The target is a bacterial DUF2442 domain-containing protein, or possibly one domain of it.

Target sequence: MLHLIKQINRVEPFKLNVLFNTGETKTVDLNQKLIDWSRSENSKFKDLLNPDYFMTVKLNTDLETVYWDNGIDFCPDSLYDWGK

Starting binder: SFTYEEELTPEEVYEIMKEIAEEKKKKPSKKLYFRLKDEEGNPMHFVVDEDGEIIGTPSYILPPNEEGEQLEFKEENLDKFEGVKFRLDVFVN

Backbone model:
């Protein structure tokens, strides 16, 4: 099943509440993943650990997923599997 | 929608995407979604739109992922994916 993000309902550091194309709404907690992926000094995931920057997340309506201006995005299938 | 049964190299995936995009430029059709999974199950997602434009180069955390490096999947970066194999699924929405 292909999952797509239709809408960002709510954002908190470091959580996203999103609406999927299935009609399901899920909250995805990215905190531990962002910590794990920020081990490299050059990791763009470090920017997302700044709460103010995390809050700037946007919806890419062509790709139908979330992204940040620094180029980070996530596959909607991953967000679906991680979400609760 | 359909799944390629064989694991594909980065170059093979890129060629498939490019061929589809070129066909869509000649005859517009429904948007296609590409989902790639490496051998560890890490997914990437990108789109070829109705007019054949390729959208999305998701942040990919692949075999060097222990260091959190993200790599964009695009023509000039294919050599950085050397040795990686993908399973490809293509969807119509």
């Amino acid at each position: 099943m292909l999952h797509l993000i239709k809408q960002i309902n709510r954002v908190e550091p470091f959580k996203l509440n999103v609406l999927f194309n299935t009609g399901e709404t899920k909250t995805v907690d990215l905190n531990q993943k962002l910590i794990d992926w920020s081990r490299s000094e050059n990791s763009k995931f470090k920017d997302l650990l700044n709460p103010d920057y995390f809050m700037t997340v946007k919806l890419n309506t062509d790709l139908e997923t979330v992204y940040w201006d620094n180029g980070i995005d996530f596959c909607p299938d991953s967000l679906y599997d991680w979400g609760k | 929608s359909f799944t390629y049964e064989e694991e594909l190299t980065p170059e093979e995936v890129y060629e498939i995407m490019k061929e589809i995009a070129e066909e869509k430029k000649k005859k517009p059709s429904k948007k296609l979604y590409f989902r790639l999974k490496d051998e560890e199950g890490n997914p990437m997602h990108f789109v070829v739109d109705e007019d054949g434009e390729i959208i999305g180069t998701p942040s990919y955390i692949l075999p060097p992922n222990e260091e959190g490096e993200q790599l964009e999947f695009k023509e000039e970066n294919l050599d950085k994916f050397e040795g990686v194999k993908f399973r490809l699924d293509v969807f119509v929405n």

All structures and binding changes here are computer predictions, with nothing measured in the laboratory.

## Step 1: K31R and F91A

Q: On the binder's strands, K31 forms a salt bridge with target E64 and a hydrogen bond to the D62 backbone, while F91 rests against target L2. Is the K31R/F91A variant predicted to bind more tightly than the starting design?

A: No, predicted binding is weaker. R31 keeps the backbone bond but loses the salt bridge, and A91 no longer reaches L2. Either loss could be responsible.

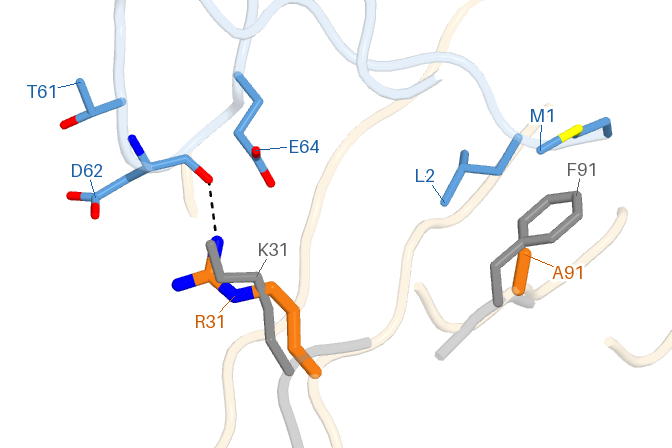
K31R and F91A near target L2, D62 and E64, with old side chains gray, new ones orange and target residues blue. Each close-up shows one of several predicted models, with close polar atoms joined by dashes; the text goes by what most predictions agree on, which may be fewer bonds.

## Step 2: Y33L and P43L

Q: Binder Y33, on the first strand, lies against target L2 and L4 and hydrogen-bonds to E64. P43, on the second, touches target C75. Is predicted binding impaired by Y33L with P43L?

A: Yes, it is impaired. L43 adds contact with target D77, and binder N93 picks up a bond to E64, but L33 retains only L2. Leucine cannot offer these acidic residues a polar partner, which may explain the decline.

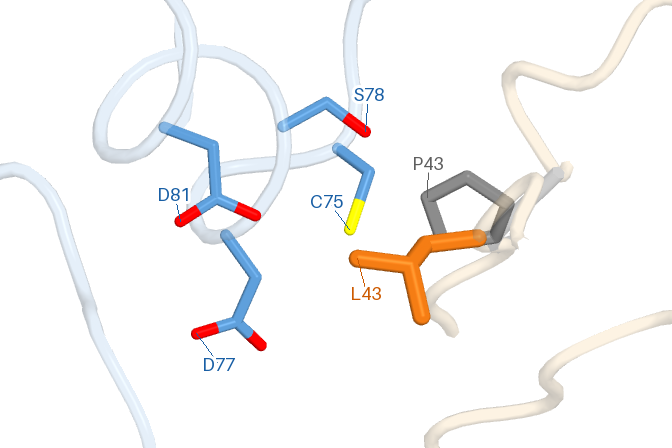
P43L beside target C75, D77, S78 and D81.

## Step 3: I61P and F91W

Q: Binder I61, in a loop, nestles against target W37 and F45, and F91 meets target L2. What does I61P with F91W do to predicted affinity?

A: It leaves it about the same, and neither swap is kept. P61 gives up both aromatic neighbors, while the larger W91 spans target M1 and L2. A gain may offset a loss, or both changes may matter little.

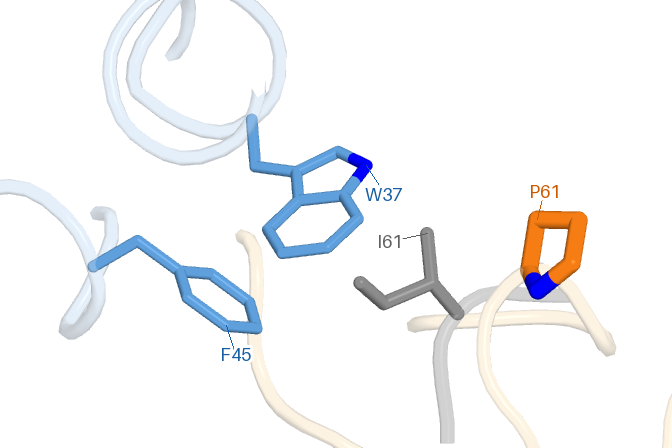
I61P with target W37 and F45.

## Step 4: Y33S and F91M

Q: Binder Y33 and F91 both cover target L2, and Y33 also reaches L4 and E64. For Y33S with F91M, which way does predicted binding move?

A: Sharply downward. The variant cannot be placed reliably on the target, so its contacts are unknown. Removing both rings probably leaves too little nonpolar surface to hold L2 and L4.

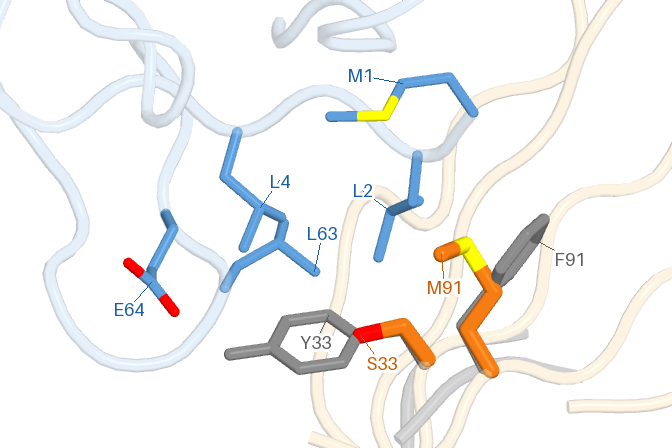
Y33S and F91M overlaid on the earlier design's pose, near target L2, L4 and E64.

## Step 5: P58Q

Q: Binder P58 sits in a loop and only grazes target D73. Does the P58Q variant bind more tightly than the starting design in the model?

A: Yes, it is predicted to bind more tightly and becomes the current lead. The backbone of Q58 hydrogen-bonds to D73, though binder I55 loses touch with target D62. Proline has no backbone NH to donate, so the benefit likely comes from removing proline more than from glutamine's side chain.

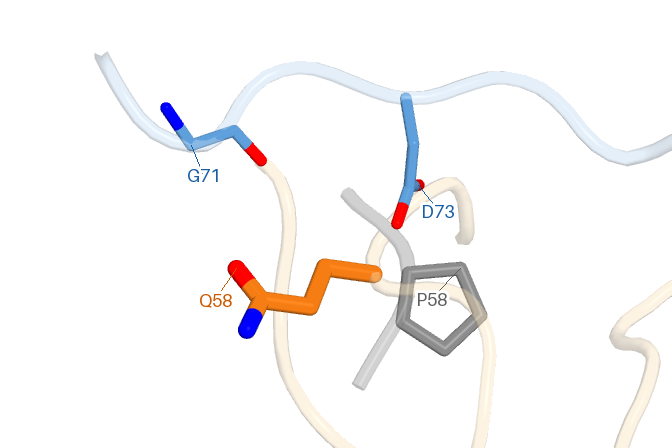
P58Q near target G71 and D73.

## Step 6: Y33R and P43K

Q: In the current lead, Y33 contacts target L2, L4 and E64, and P43 lies against target C75 and D77. Does Y33R with P43K impair predicted binding?

A: Not at all; it is enhanced, and both swaps are carried forward. R33 still touches both leucines, forms a salt bridge with E64 and hydrogen-bonds to the backbones of target D62 and L63. Binder K31 gives up its bonds there. K43 keeps proline's contacts and adds salt bridges to target D77 and D81. Long, positive side chains seem to suit these acidic patches, though the credit cannot be divided.

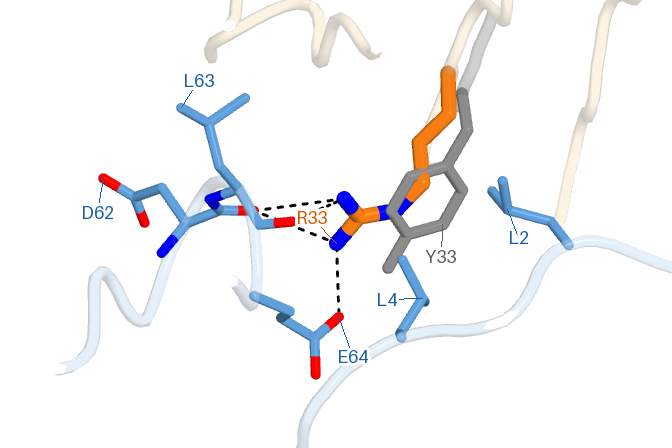
Y33R among target L2, L4, D62, L63 and E64.

## Step 7: R33K and T57L

Q: Binder R33 ties together target L2, L4, E64 and the D62 and L63 backbones, while loop residue T57 leans on target D73. What happens to predicted affinity with R33K and T57L?

A: It falls steeply. K33 keeps the leucine contacts and salt bridge but neither backbone bond, and L57 hardly reaches D73. Binder H45 also loses its hold on target L63. Lysine's single amine probably cannot replace arginine's spread of hydrogen-bond donors, although T57L may share the blame.

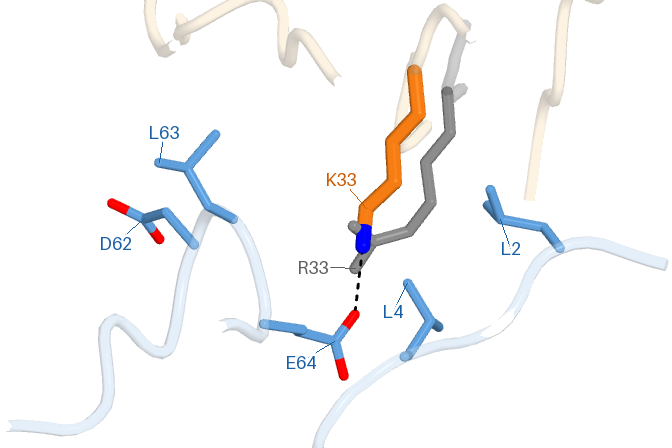
R33K with target L2, L4, D62, L63 and E64.

## Step 8: R35F and F91L

Q: Binder R35, on the first strand, forms a salt bridge with target D77 and bonds to the M1 backbone. F91 touches target L2. In which direction do R35F and F91L shift predicted binding?

A: Far downward. F35 lies against target L2, C75 and D77 but can make neither polar bond. L91 still meets L2, while binder R33 and H45 lose it. Putting a nonpolar ring beside aspartate is a plausible cost, as is shrinking position 91.

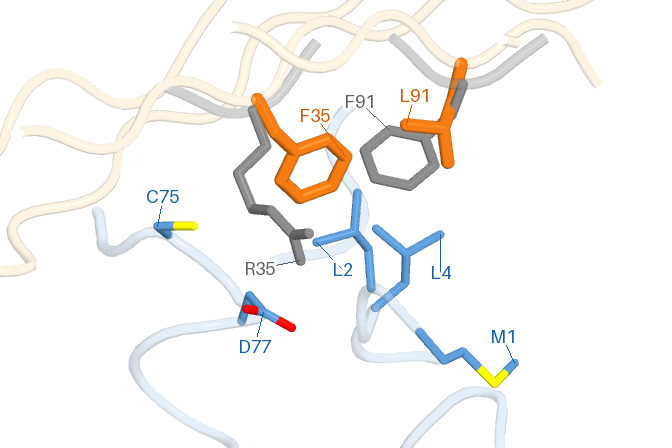
R35F and F91L near target M1, L2, C75 and D77.

## Step 9: K30E and K37V

Q: Neither binder K30, in a loop, nor K37, on the first strand, makes lasting contact with the target. Is the K30E/K37V variant expected to bind more tightly than the current lead?

A: Yes, tighter binding is predicted, and it becomes the current lead. Neither new residue engages the target, while binder R33 loses target L2 and K43 loses target D77. The contacts do not explain this gain.

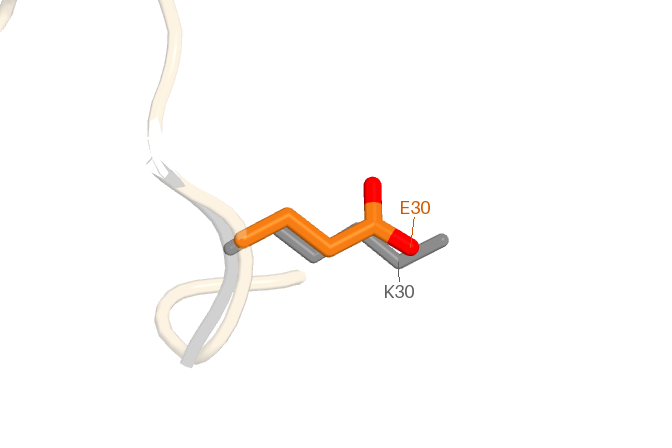
K30E, with no target residue close enough to be drawn.

## Step 10: G56R and Q70E

Q: Binder G56, on the third strand, brushes target L63 and D73. Loop residue Q70 touches target G71 and bonds to its backbone. Do G56R and Q70E harm predicted binding?

A: Yes, severely, and the binder shifts position. R56 finds no stable partner, and E70 moves to target S43, K44 and F45. Binder P63 and P64 gain contact with target W37, but V47, I55 and T57 lose target D62, L63 and D73, respectively. Arginine may not fit where glycine did, or the new negative charge may redirect the loop.

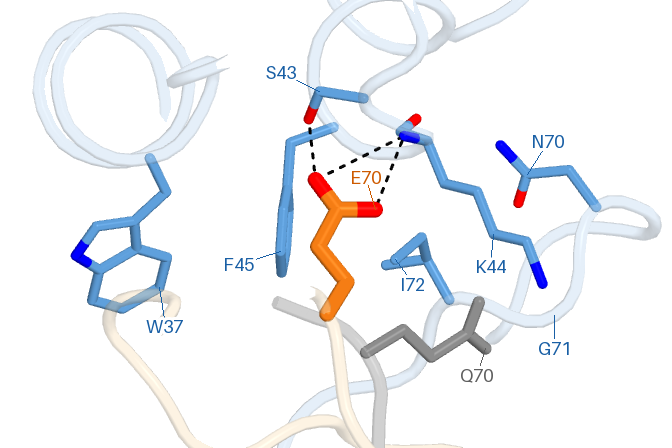
Q70E near target S43, K44, F45 and G71.

## Step 11: F91V

Q: Binder F91, on the fourth strand, sits against target L2. What does F91V alone do to predicted affinity?

A: It reduces it. V91 still touches L2, and binder R33 and R35 gain contact with that leucine as H45 loses it. This isolated swap suggests that a broad ring covers L2 better than a small branched side chain, consistent with the earlier variants at 91.

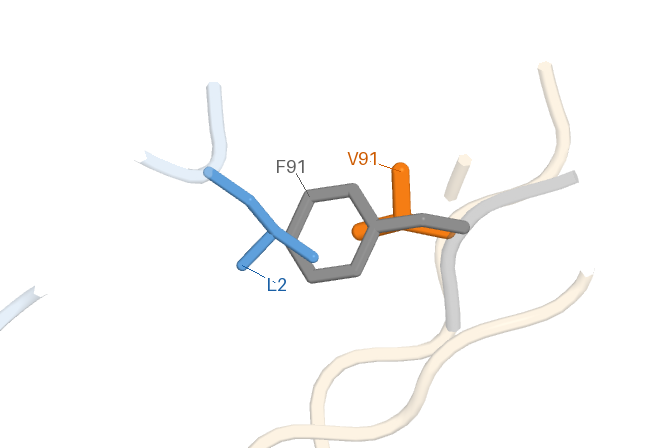
F91V beside target L2.

## Step 12: R33K and Q58N

Q: Binder R33 now contacts target L4, E64 and the D62 and L63 backbones, and the backbone of Q58 bonds to target D73. Which way does predicted binding go with R33K and Q58N?

A: Downward. N58 preserves the bond to D73. K33 keeps the salt bridge and trades L4 for L2, but again lacks both backbone bonds. Their loss in both lysine variants points to arginine's importance, though neither tests R33K alone.

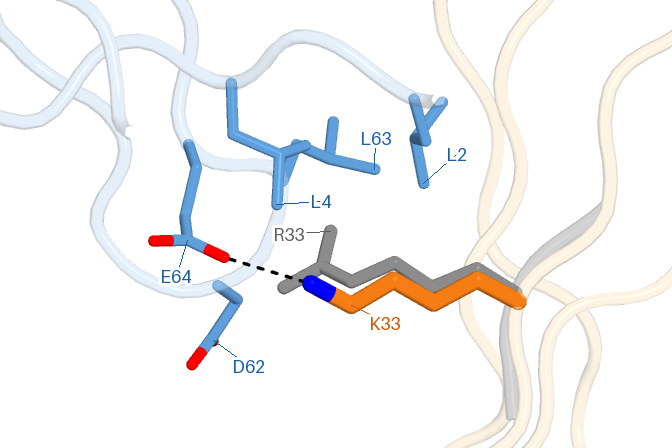
R33K alongside target L2, L4, D62, L63 and E64.

## Step 13: F46L

Q: Binder F46, on the second strand, makes only glancing contact with target L63. Does the model have F46L binding more tightly than the current lead?

A: No, predicted binding is weaker. L46 stays clear of the target. Despite a few new contacts elsewhere, binder V47 loses target D62, I55 loses L63 and S59 loses a bond to D73. The ring may support the surrounding binder structure and so position these residues.

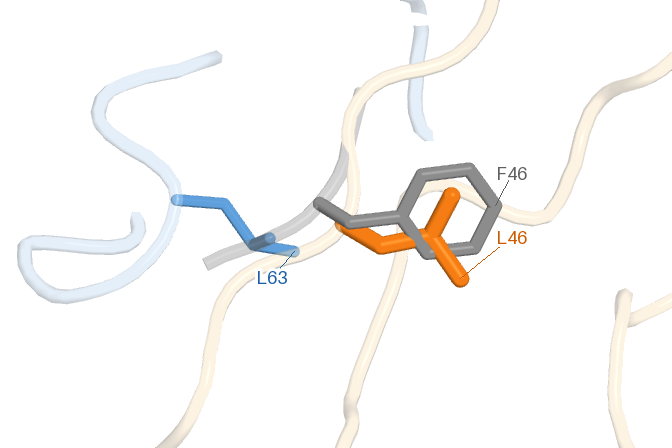
F46L near target L63.

## Step 14: T57M and S59R

Q: In the binder's loop, T57 touches target D73, and S59 makes several hydrogen bonds with it. Is predicted binding impaired by T57M with S59R?

A: Yes, greatly. M57 reaches target L63 as well as D73, but R59 scarcely meets D73, and binder Q70 loses its bond to target G71. Despite arginine's complementary charge, this spot seems to favor a small residue that bonds at close range. The methionine's share is unknown.

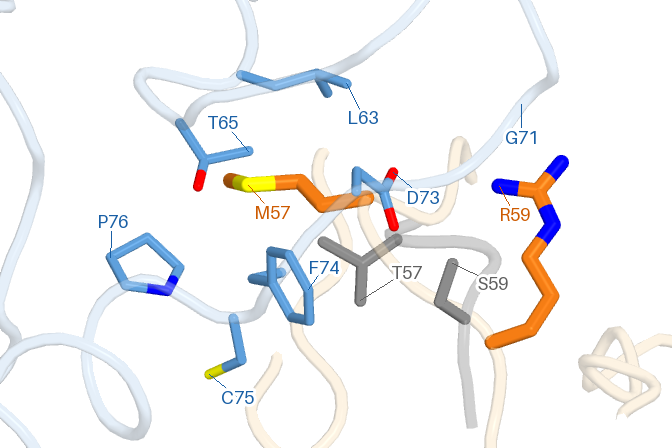
T57M and S59R near target L63, G71 and D73.

## Step 15: I55F

Q: Binder I55, on the third strand, rests on target L63. How does I55F affect predicted affinity?

A: It leaves it essentially unchanged, so the current lead stands. F55 only skims L63, and binder V47 loses target D62. This contact appears to tolerate change, with no reward for extra bulk.

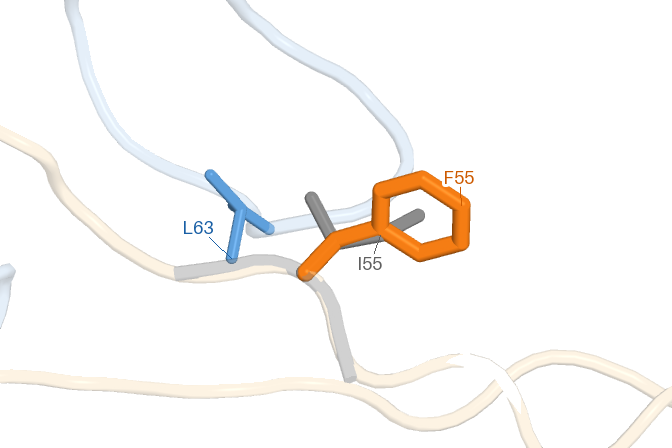
I55F next to target L63.

## Step 16: E69L and F91L

Q: Binder E69, in a loop, lies just within reach of target F45, and F91 covers target L2. What is the direction of any predicted binding change with E69L and F91L?

A: Steeply downward. L69 remains marginal to F45, and L91 still touches L2, which gains binder R33 and loses H45. Losing the ring at 91 fits the F91V result, and leucine at 69 may be left exposed to water, but the contacts hardly explain so large a drop.

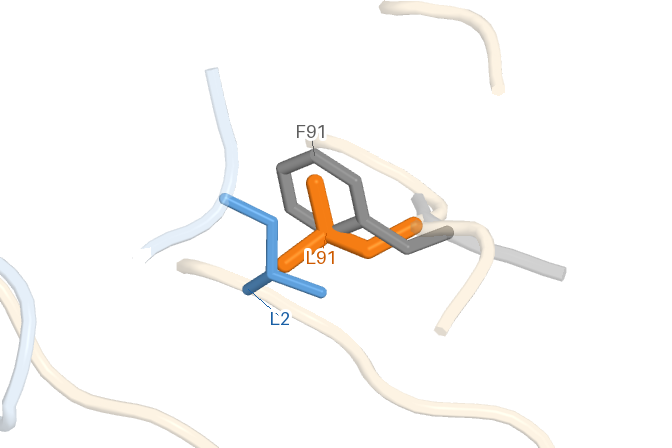
F91L against target L2.

## What the target wants

The best design comes from step 9 and carries K30E, Y33R, K37V, P43K and P58Q. It is predicted to bind far better than the start, with a confidently modelled interface.

Final binder: SFTYEEELTPEEVYEIMKEIAEEKKKKPSEKLRFRLVDEEGNKMHFVVDEDGEIIGTQSYILPPNEEGEQLEFKEENLDKFEGVKFRLDVFVN

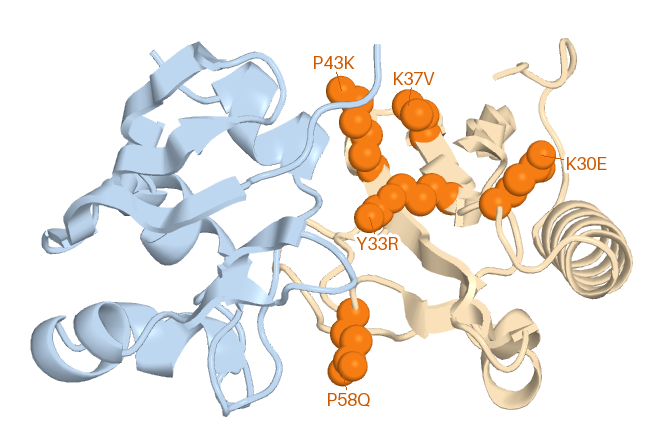
The final complex, with the target pale blue, the binder pale orange and side chains that differ from the start as orange spheres.

The predictions favor long, positive side chains on the binder's strands: R33 for target E64 and the D62 and L63 backbones, R35 for target D77 and the M1 backbone, and K43 for target D81. Target L2 is best covered by an aromatic ring at binder position 91, with H45 alongside.

Around target D73, the predictions favor a free backbone NH at binder position 58, flanked by small, polar T57 and S59. Binder F46 seems to help indirectly, while position 55 accepts isoleucine or phenylalanine. Binder I61 meets target W37 and F45, though its importance is unsettled.

The clearest things to avoid are proline at 58 and trading away the rings at 46 and 91. On the weaker evidence of paired swaps, the predictions also disfavor lysine, leucine or serine at 33, phenylalanine at 35, bulky residues at 56, 57 and 59, and glutamate at 70.